# Mutating a nanobody against a Corynebacterium polyketide cyclase

A proline in a loop of the target, a Corynebacterium polyketide cyclase, stood out at this site: side chains from both CDR1 and CDR3 of the starting nanobody gathered around it. All structures and outcomes here are computed predictions, untested by experiment.

Target sequence: MSPSSAPPPDQKIYEIARDLPRLPAWASGLASGTLSLIDANSLHLESPMGLVHTEFTPINTYGILDHVVTLPDGTKVLNPFRVIPHDTGSELIFTVRPNENFEEDCQAVAADLERLVALAEK

Starting nanobody: EVQLVESGGGLVQPGGSLTLSCAASGFNFSSSDMAWYRQAPGKKRELVAGITDDGKTRYMDSVKGRFTISRDNAKNSVYLQMNSLRAEDTAVYYCAAMRNKRFFRLYWGQGTLVTVSS

Predicted structure:
């Protein structure tokens, strides 16, 4: 009987986060009906200012979840997001850029990442 | 904590009018884009009307000329005036906020039910 093995915590977290249809399960700003999957790496979101396109880095083994958001006016925003091994667990790094709502955005991201980890621990 | 609290929903006859209100707190309202979405049973949530922080508006085609979105930054509130209501406008209406163009994320209220029926 082979020993049971499970992905390392970082690998499992990556798999859940990169499964784009599952975003509404942990990313609190998304309702399942507001996003449309376009292909394996990209989706559209309906926003107050129009259609928003989000493109993720292709699936990879480096824990890279960086994605570029294209706003309706054509503006592109990179959101760095990484999952890396740390000791016996994982470190999740999401870069929140300075802005008028920085503290609230940081709190929202932290809450989302907690939900993501909770899904991975099930 | 971001809070969006909708009110003003109810039962109305076709051709009637309702005003929905959304009171916002816990964030910088005046720098945020606001919107109303709706979701009918079994349907996708859809954008009804949006208003930018500087007052530009947009509407879904089926509500143009009938619905008006507005905001009052002094009261941290956004409104949806709904006129000439039709049965197909029946849905739960959600207030939403988009606070940062660089970090796309919608914040949602709990919704208020609008029923258009005889």
């Amino acid at each position: 009987m082979s020993p049971s093995s499970a992905p390392p915590p970082d690998q499992k977290i990556y798999e859940i986060a990169r499964d784009l249809p599952r975003l509404p399960a942990w990313a609190s700003g998304l309702a399942s009906g507001t996003l449309s999957l376009i292909d394996a790496n990209s989706l559209h979101l309906e926003s107050p200012m129009g259609l928003v396109h989000t493109e993720f880095t292709p699936i990879n083994t480096y824990g890279i979840l960086d994605h570029v958001v294209t706003l309706p006016d054509g503006t592109k925003v990179l959101n760095p997001f990484r999952v890396i091994p740390h000791d016996t667990g994982s470190e999740l790094i999401f870069t929140v850029r300075p802005n008028e709502n920085f503290e609230e955005d940081c709190q929202a991201v932290a809450a989302d990442l907690e939900r993501l980890v909770a899904l991975a621990e099930k | 904590e971001v809070q969006l609290v909708e009110s003003g929903g109810g039962l109305v006859q076709p051709g009637g009018s309702l005003t929905l209100s959304c009171a916002a707190s816990g964030f910088n309202f005046s720098s945020s884009d606001m919107a109303w979405y709706r979701q009918a049973p079994g349907k996708k949530r859809e954008l009804v009307a949006g208003i930018t922080d500087d007052g530009k508006t947009r509407y879904m085609d089926s509500v143009k000329g009938r619905f008006t979105i507005s905001r009052d930054n002094a009261k941290n509130s956004v409104y949806l005036q709904m006129n000439s209501l039709r049965a197909e406008d029946t849905a739960v209406y959600y207030c939403a906020a988009m606070r940062n163009k660089r970090f796309f994320r919608l914040y949602w209220g709990q919704g208020t039910l609008v029923t258009v029926s005889s």

That proline was target P48. Residues belong to the nanobody unless marked as the target's, and numbering is sequential along each chain, with no antibody scheme.

## Round 1: R99S + Y107V

R99S + Y107V left computed binding about level, so the starting design remained the running best. In CDR3, position 99 traded a salt bridge with target E104 for a backbone hydrogen bond to target N101, perhaps an even exchange. Y107 had little contact to lose.

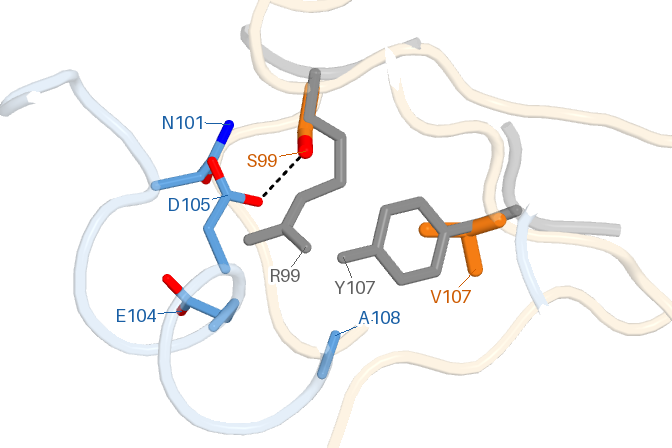
R99S + Y107V near target N101, E104 and A108, with old side chains gray, new ones orange and target residues blue. In every panel, a dashed line is a polar contact in that particular model; the discussion ignores those that don't recur across predictions.

## Round 2: R99P + R105K

R99P + R105K made little difference to the modelled interaction and was not kept. Proline made the same trade as serine, while lysine in CDR3 preserved arginine's salt bridge to target D112 and hydrogen bond to target S28.

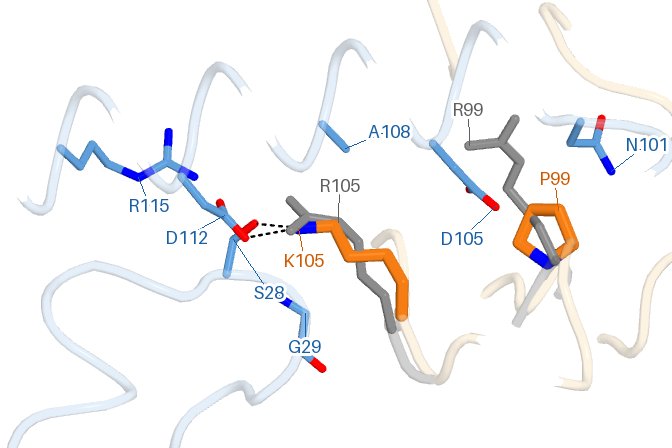
R99P + R105K near target S28, N101 and D112.

## Round 3: A35Y + R102F

A35Y + R102F was strongly disfavored by the calculation. The variant could not be placed reliably, leaving its contacts unknown. A35 in CDR1 had rested against target P48, where tyrosine may not have fitted.

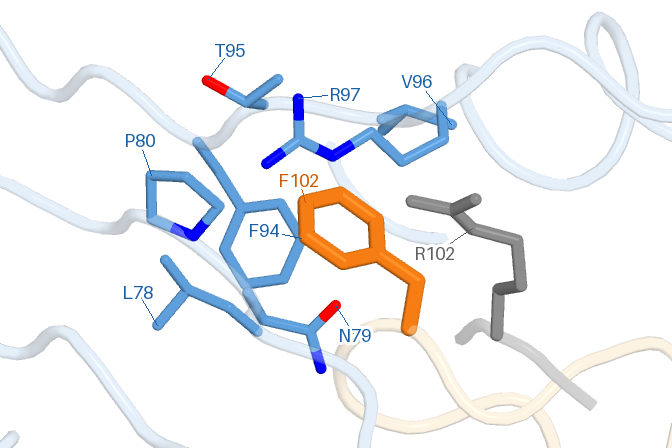
R102F laid onto the earlier pose, near target N79, F94 and R97.

## Round 4: D33Y + R99Y + L106T

With D33Y + R99Y + L106T, computed binding went down. No dependable pose emerged to explain why, although D33 in CDR1 and L106 in CDR3 had both touched target P48.

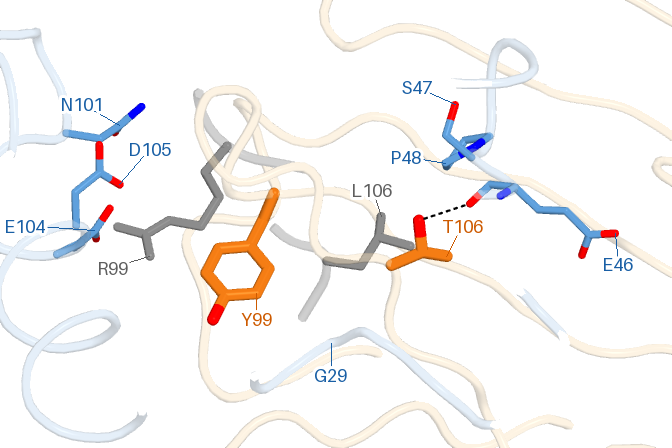
R99Y and L106T near target G29, P48 and E104.

## Round 5: R102Y + F103Y + F104L

R102Y + F103Y + F104L strengthened the modelled interaction and became the running best. Within CDR3, Y102 still lay against target V77 and R97, but without a like charge beside that arginine. Y103 kept phenylalanine's contacts with target F94, D105 and V109. Position 104 exchanged target L45 and S47 for the hydrophobic V69 and L71, retaining target V52. Less repulsion or better nonpolar packing could each have helped.

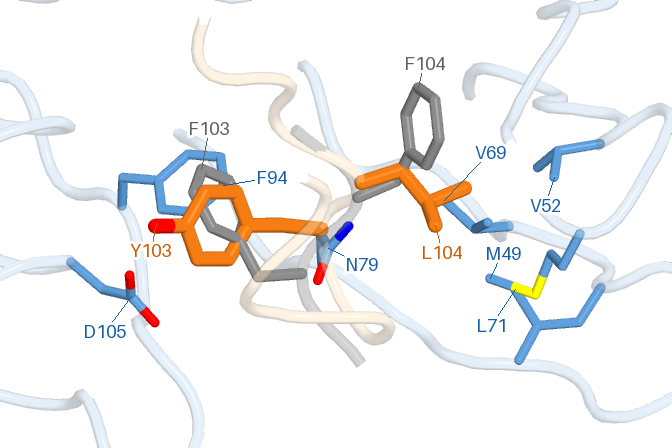
F103Y and F104L near target V52, V69, L71 and F94.

## Round 6: A35V + Y102F + Y103T

Computed binding fell sharply with A35V + Y102F + Y103T, and the pose was uncertain. Valine may have crowded target P48, or threonine may have been too small to replace the ring against target F94 and V109.

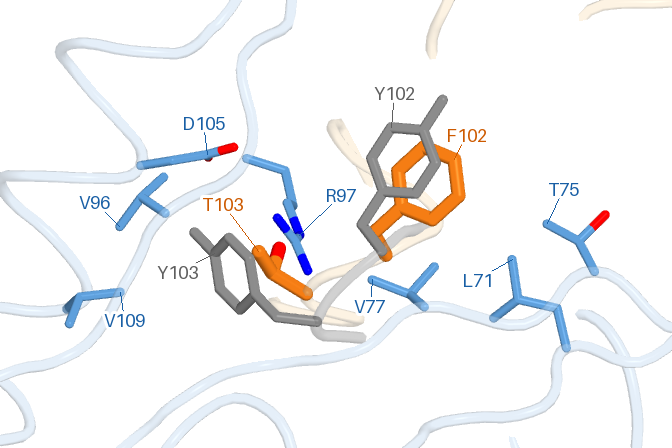
Y102F and Y103T near target V77, R97 and V109.

## Round 7: A35W + R99K

A35W + R99K was computed to be highly unfavorable, with no trustworthy pose. Lysine conserved the charge facing target E104 and D105, making tryptophan's bulk beside target P48 the likelier cause.

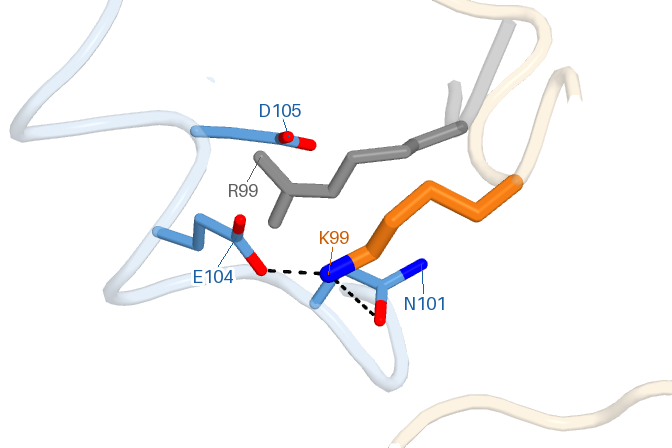
R99K near target N101, E104 and D105.

## Round 8: N100S + Y102R + L104W

The modelled interaction got weaker with N100S + Y102R + L104W. Position 100 in CDR3 lost its hydrogen bond to target D105, and position 102 its contact with target R97. W104 reached target L30 and L45 but left target V52 and L71, suggesting that it could not sit where leucine had.

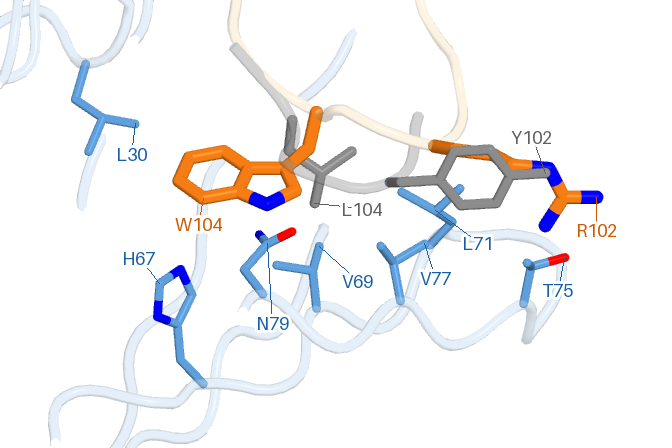
Y102R and L104W near target L30, V69 and V77.

## Round 9: M98Q + R99P

M98Q + R99P lowered computed binding. M98 in CDR3 had spanned target S47, P48 and M49, whereas the more polar glutamine touched only the proline. P99 gave up salt bridges to target E104 and D105, so either loss could have mattered.

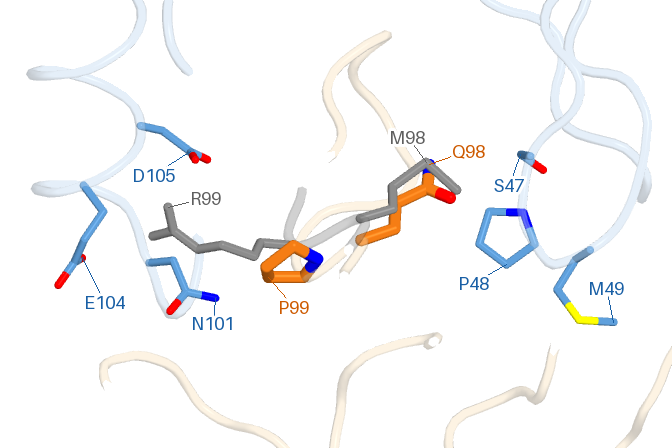
M98Q + R99P near target P48, M49, N101 and E104.

## Round 10: N100Y + R105N

N100Y + R105N made the modelled interaction much weaker. The hydrogen bond to target D105 and the salt bridge to target D112 both disappeared, possibly releasing CDR3 from that acidic helix. The nanobody shifted, with Y100 meeting target S47, L71 and P72.

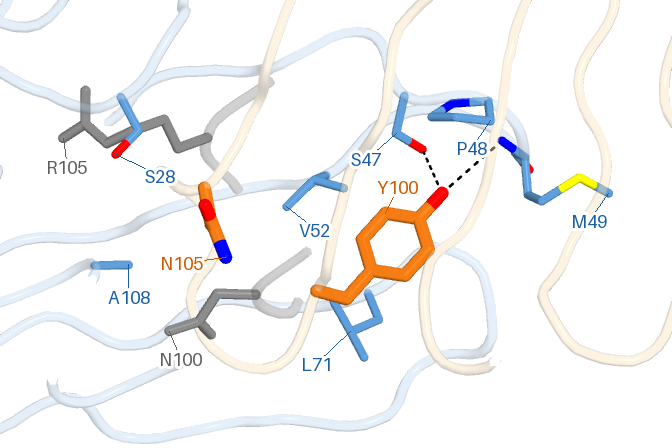
N100Y + R105N near target S47, L71 and A108, with the old binder laid onto the new pose.

## Round 11: D33L + L106Q

The calculation disfavored D33L + L106Q. L33 added contact with target M49, but position 106 left target G29 and P48 for target S32, perhaps because an amide suited the nonpolar proline poorly. Framework residues Y37 and K44 also lost contacts.

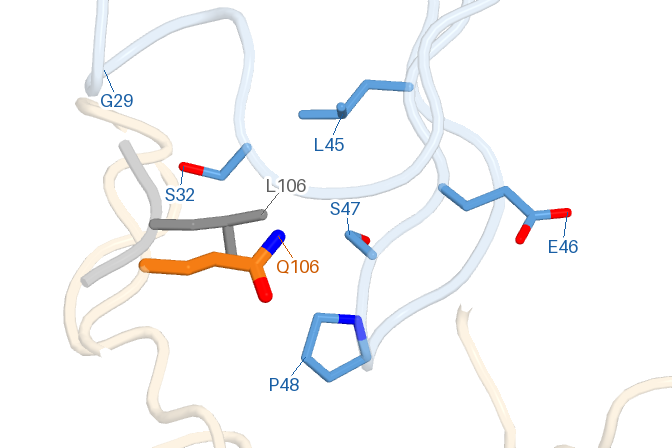
L106Q near target G29, S32 and P48.

## Round 12: G50W + T52M + M98F

G50W + T52M + M98F was computed to be unfavorable. In CDR2, W50 settled against target P48 and M49, while M52 found no lasting partner. F98 kept methionine's contacts. The added bulk may have displaced neighbors, since D33 lost target P48 and Y37 its hydrogen bond to the backbone of target E46.

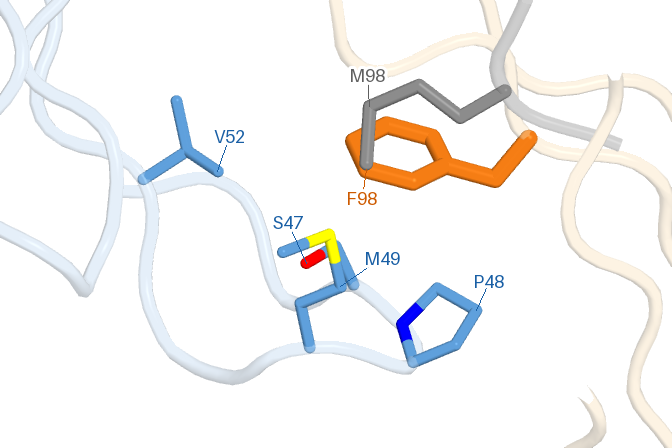
M98F near target S47, P48 and M49.

## Round 13: Y102A + L106R

Y102A + L106R sent computed binding far down. Alanine gained a backbone hydrogen bond to target N79 but no longer reached target R97. R106 hydrogen-bonded to the backbone of target E46 and left target G29 and P48. The new bonds apparently could not offset lost packing, which extended to Y37 and K44.

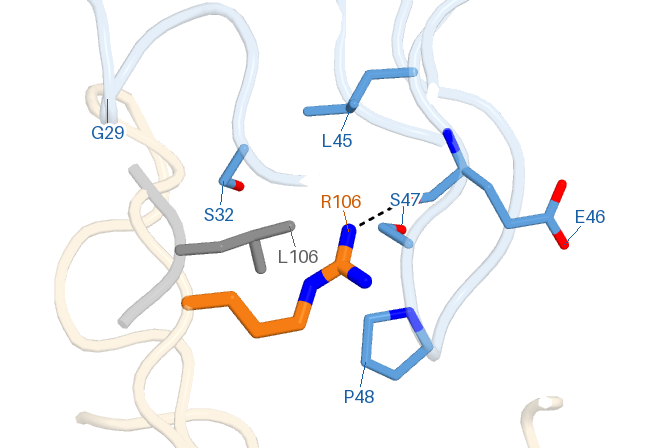
L106R near target G29, E46 and P48.

## Round 14: N28T + R105P

N28T + R105P was heavily disfavored by the calculation, and no reliable placement was found. N28 in CDR1 had contacted target E100 and N101. Proline removed the charge paired with target D112 and may also have distorted CDR3.

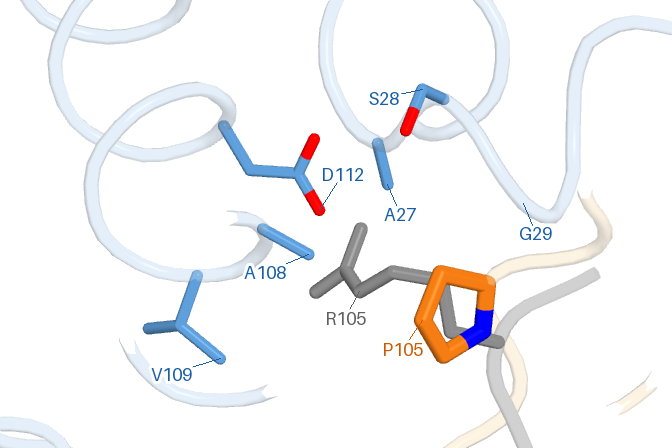
R105P near target S28, A108 and D112.

## Round 15: Y102W + L104R

Y102W + L104R weakened the modelled interaction. W102 added contact with target N99, and R104 gained a backbone hydrogen bond with target G29 but lost target V69. Placing a charge against target V52 and L71 was plausibly costly, and Y37 and K44 again lost contacts.

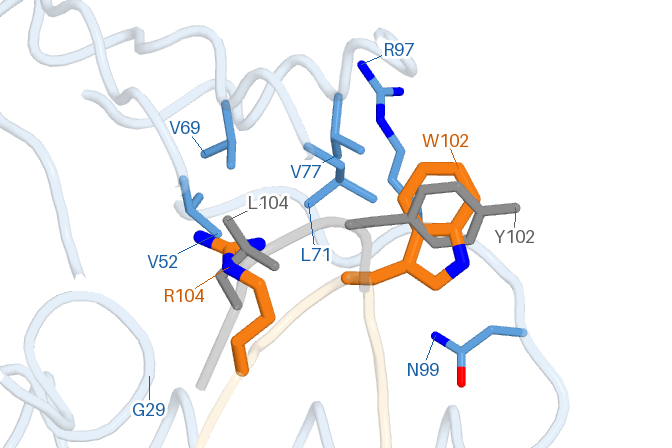
Y102W + L104R near target G29, V52, L71 and R97.

## Round 16: R58N + R105K

With R58N + R105K, computed binding went up, giving a new running best. In CDR2, R58 had lain against target M49 and G50; the shorter asparagine hydrogen-bonded to the backbone of target P48. K105 lost the salt bridge to target D112 and only grazed the surface. Since R105K had appeared in a neutral pair in round 2, N58 may have contributed more, but neither mutation was isolated.

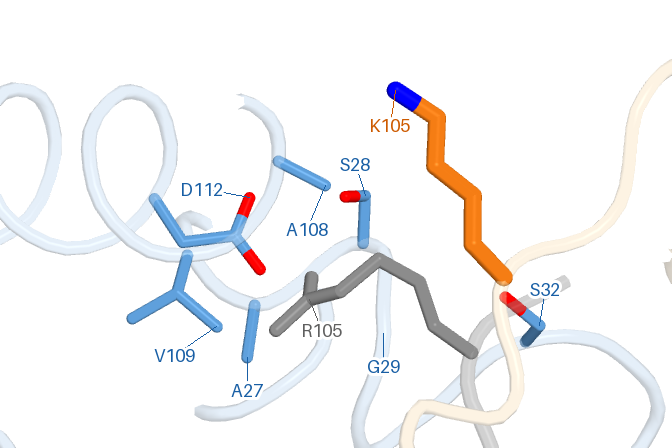
R105K near target S28, A108 and D112.

## Round 17: R99P + N100S

R99P + N100S made the modelled interaction much stronger and became the running best. P99 lost the salt bridge to target E104 but kept the backbone hydrogen bond to target N101. S100 preserved the hydrogen bond to target D105, and N28 and S31 in CDR1 gained contact with target E100. Proline may have steadied CDR3, but both mutations had appeared earlier without a gain, so the benefit probably depended on their pairing or surroundings.

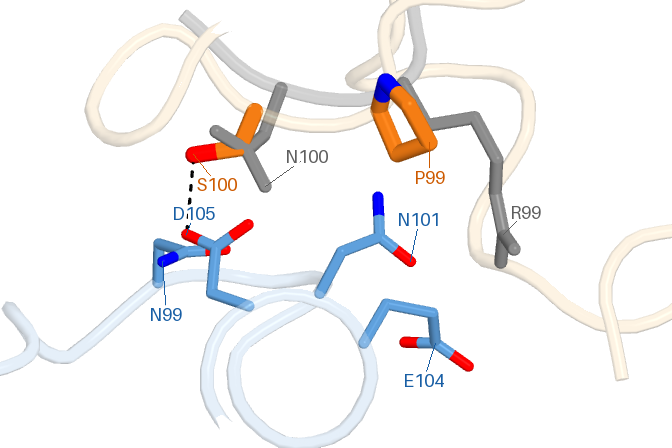
R99P + N100S near target N101, E104 and D105.

## Round 18: Y102R + L104W + K105Y

Computed binding dropped steeply with Y102R + L104W + K105Y. Arginine returned a positive charge beside target R97, W104 left target M49 and V52, and Y105 hydrogen-bonded to target D105. The pose shifted, suggesting that the larger side chains did not fit the previous arrangement.

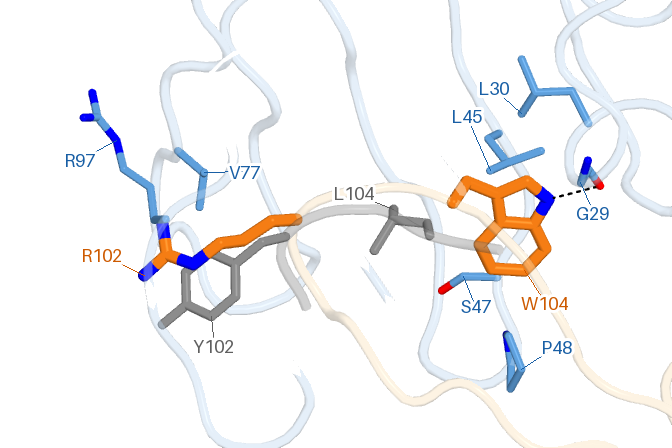
Y102R and L104W near target L30, L45, V77 and R97.

## The resulting design

The best design came from round 17 and carried R58N + R99P + N100S + R102Y + F103Y + F104L + R105K. Its predicted binding was far stronger than the starting nanobody's.

Final sequence: EVQLVESGGGLVQPGGSLTLSCAASGFNFSSSDMAWYRQAPGKKRELVAGITDDGKTNYMDSVKGRFTISRDNAKNSVYLQMNSLRAEDTAVYYCAAMPSKYYLKLYWGQGTLVTVSS

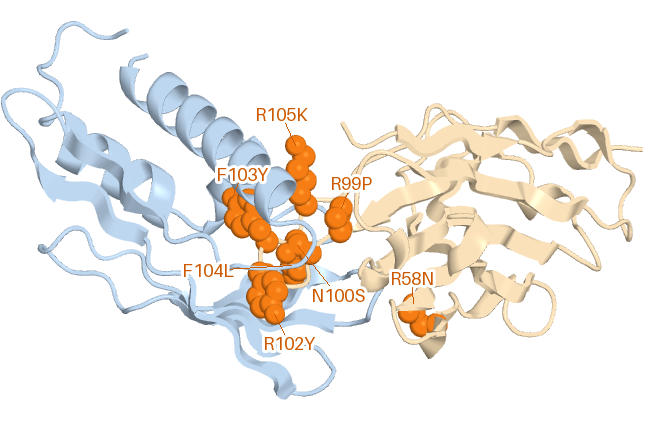
The final complex, with the target pale blue, the nanobody pale orange and mutated side chains as orange spheres.

## What this target wants from a binder

The predictions favored an interface carried by CDR3, although mutations always came in groups, so individual preferences are inferences. Tyrosine suited position 102, against target V77 and R97, and position 103, where it met target F94 and V109 and ultimately hydrogen-bonded to target D112. Leucine at 104 suited the hydrophobic patch around target V52.

Around target P48, the calculation favored a small A35, nonpolar M98 and L106, and N58 as a hydrogen-bonding partner for the backbone. Toward target N101 and D105, it favored compact P99 and S100 together, supported by polar CDR1 residues. Position 105 fared best as lysine or arginine, though neither starting salt bridge survived.

The predictions argued against larger residues at 35, tryptophan or arginine at 104, polar residues at 106, and a positive charge at 102. New contacts tended not to pay when existing packing around target P48 was lost to bulkier or more polar side chains.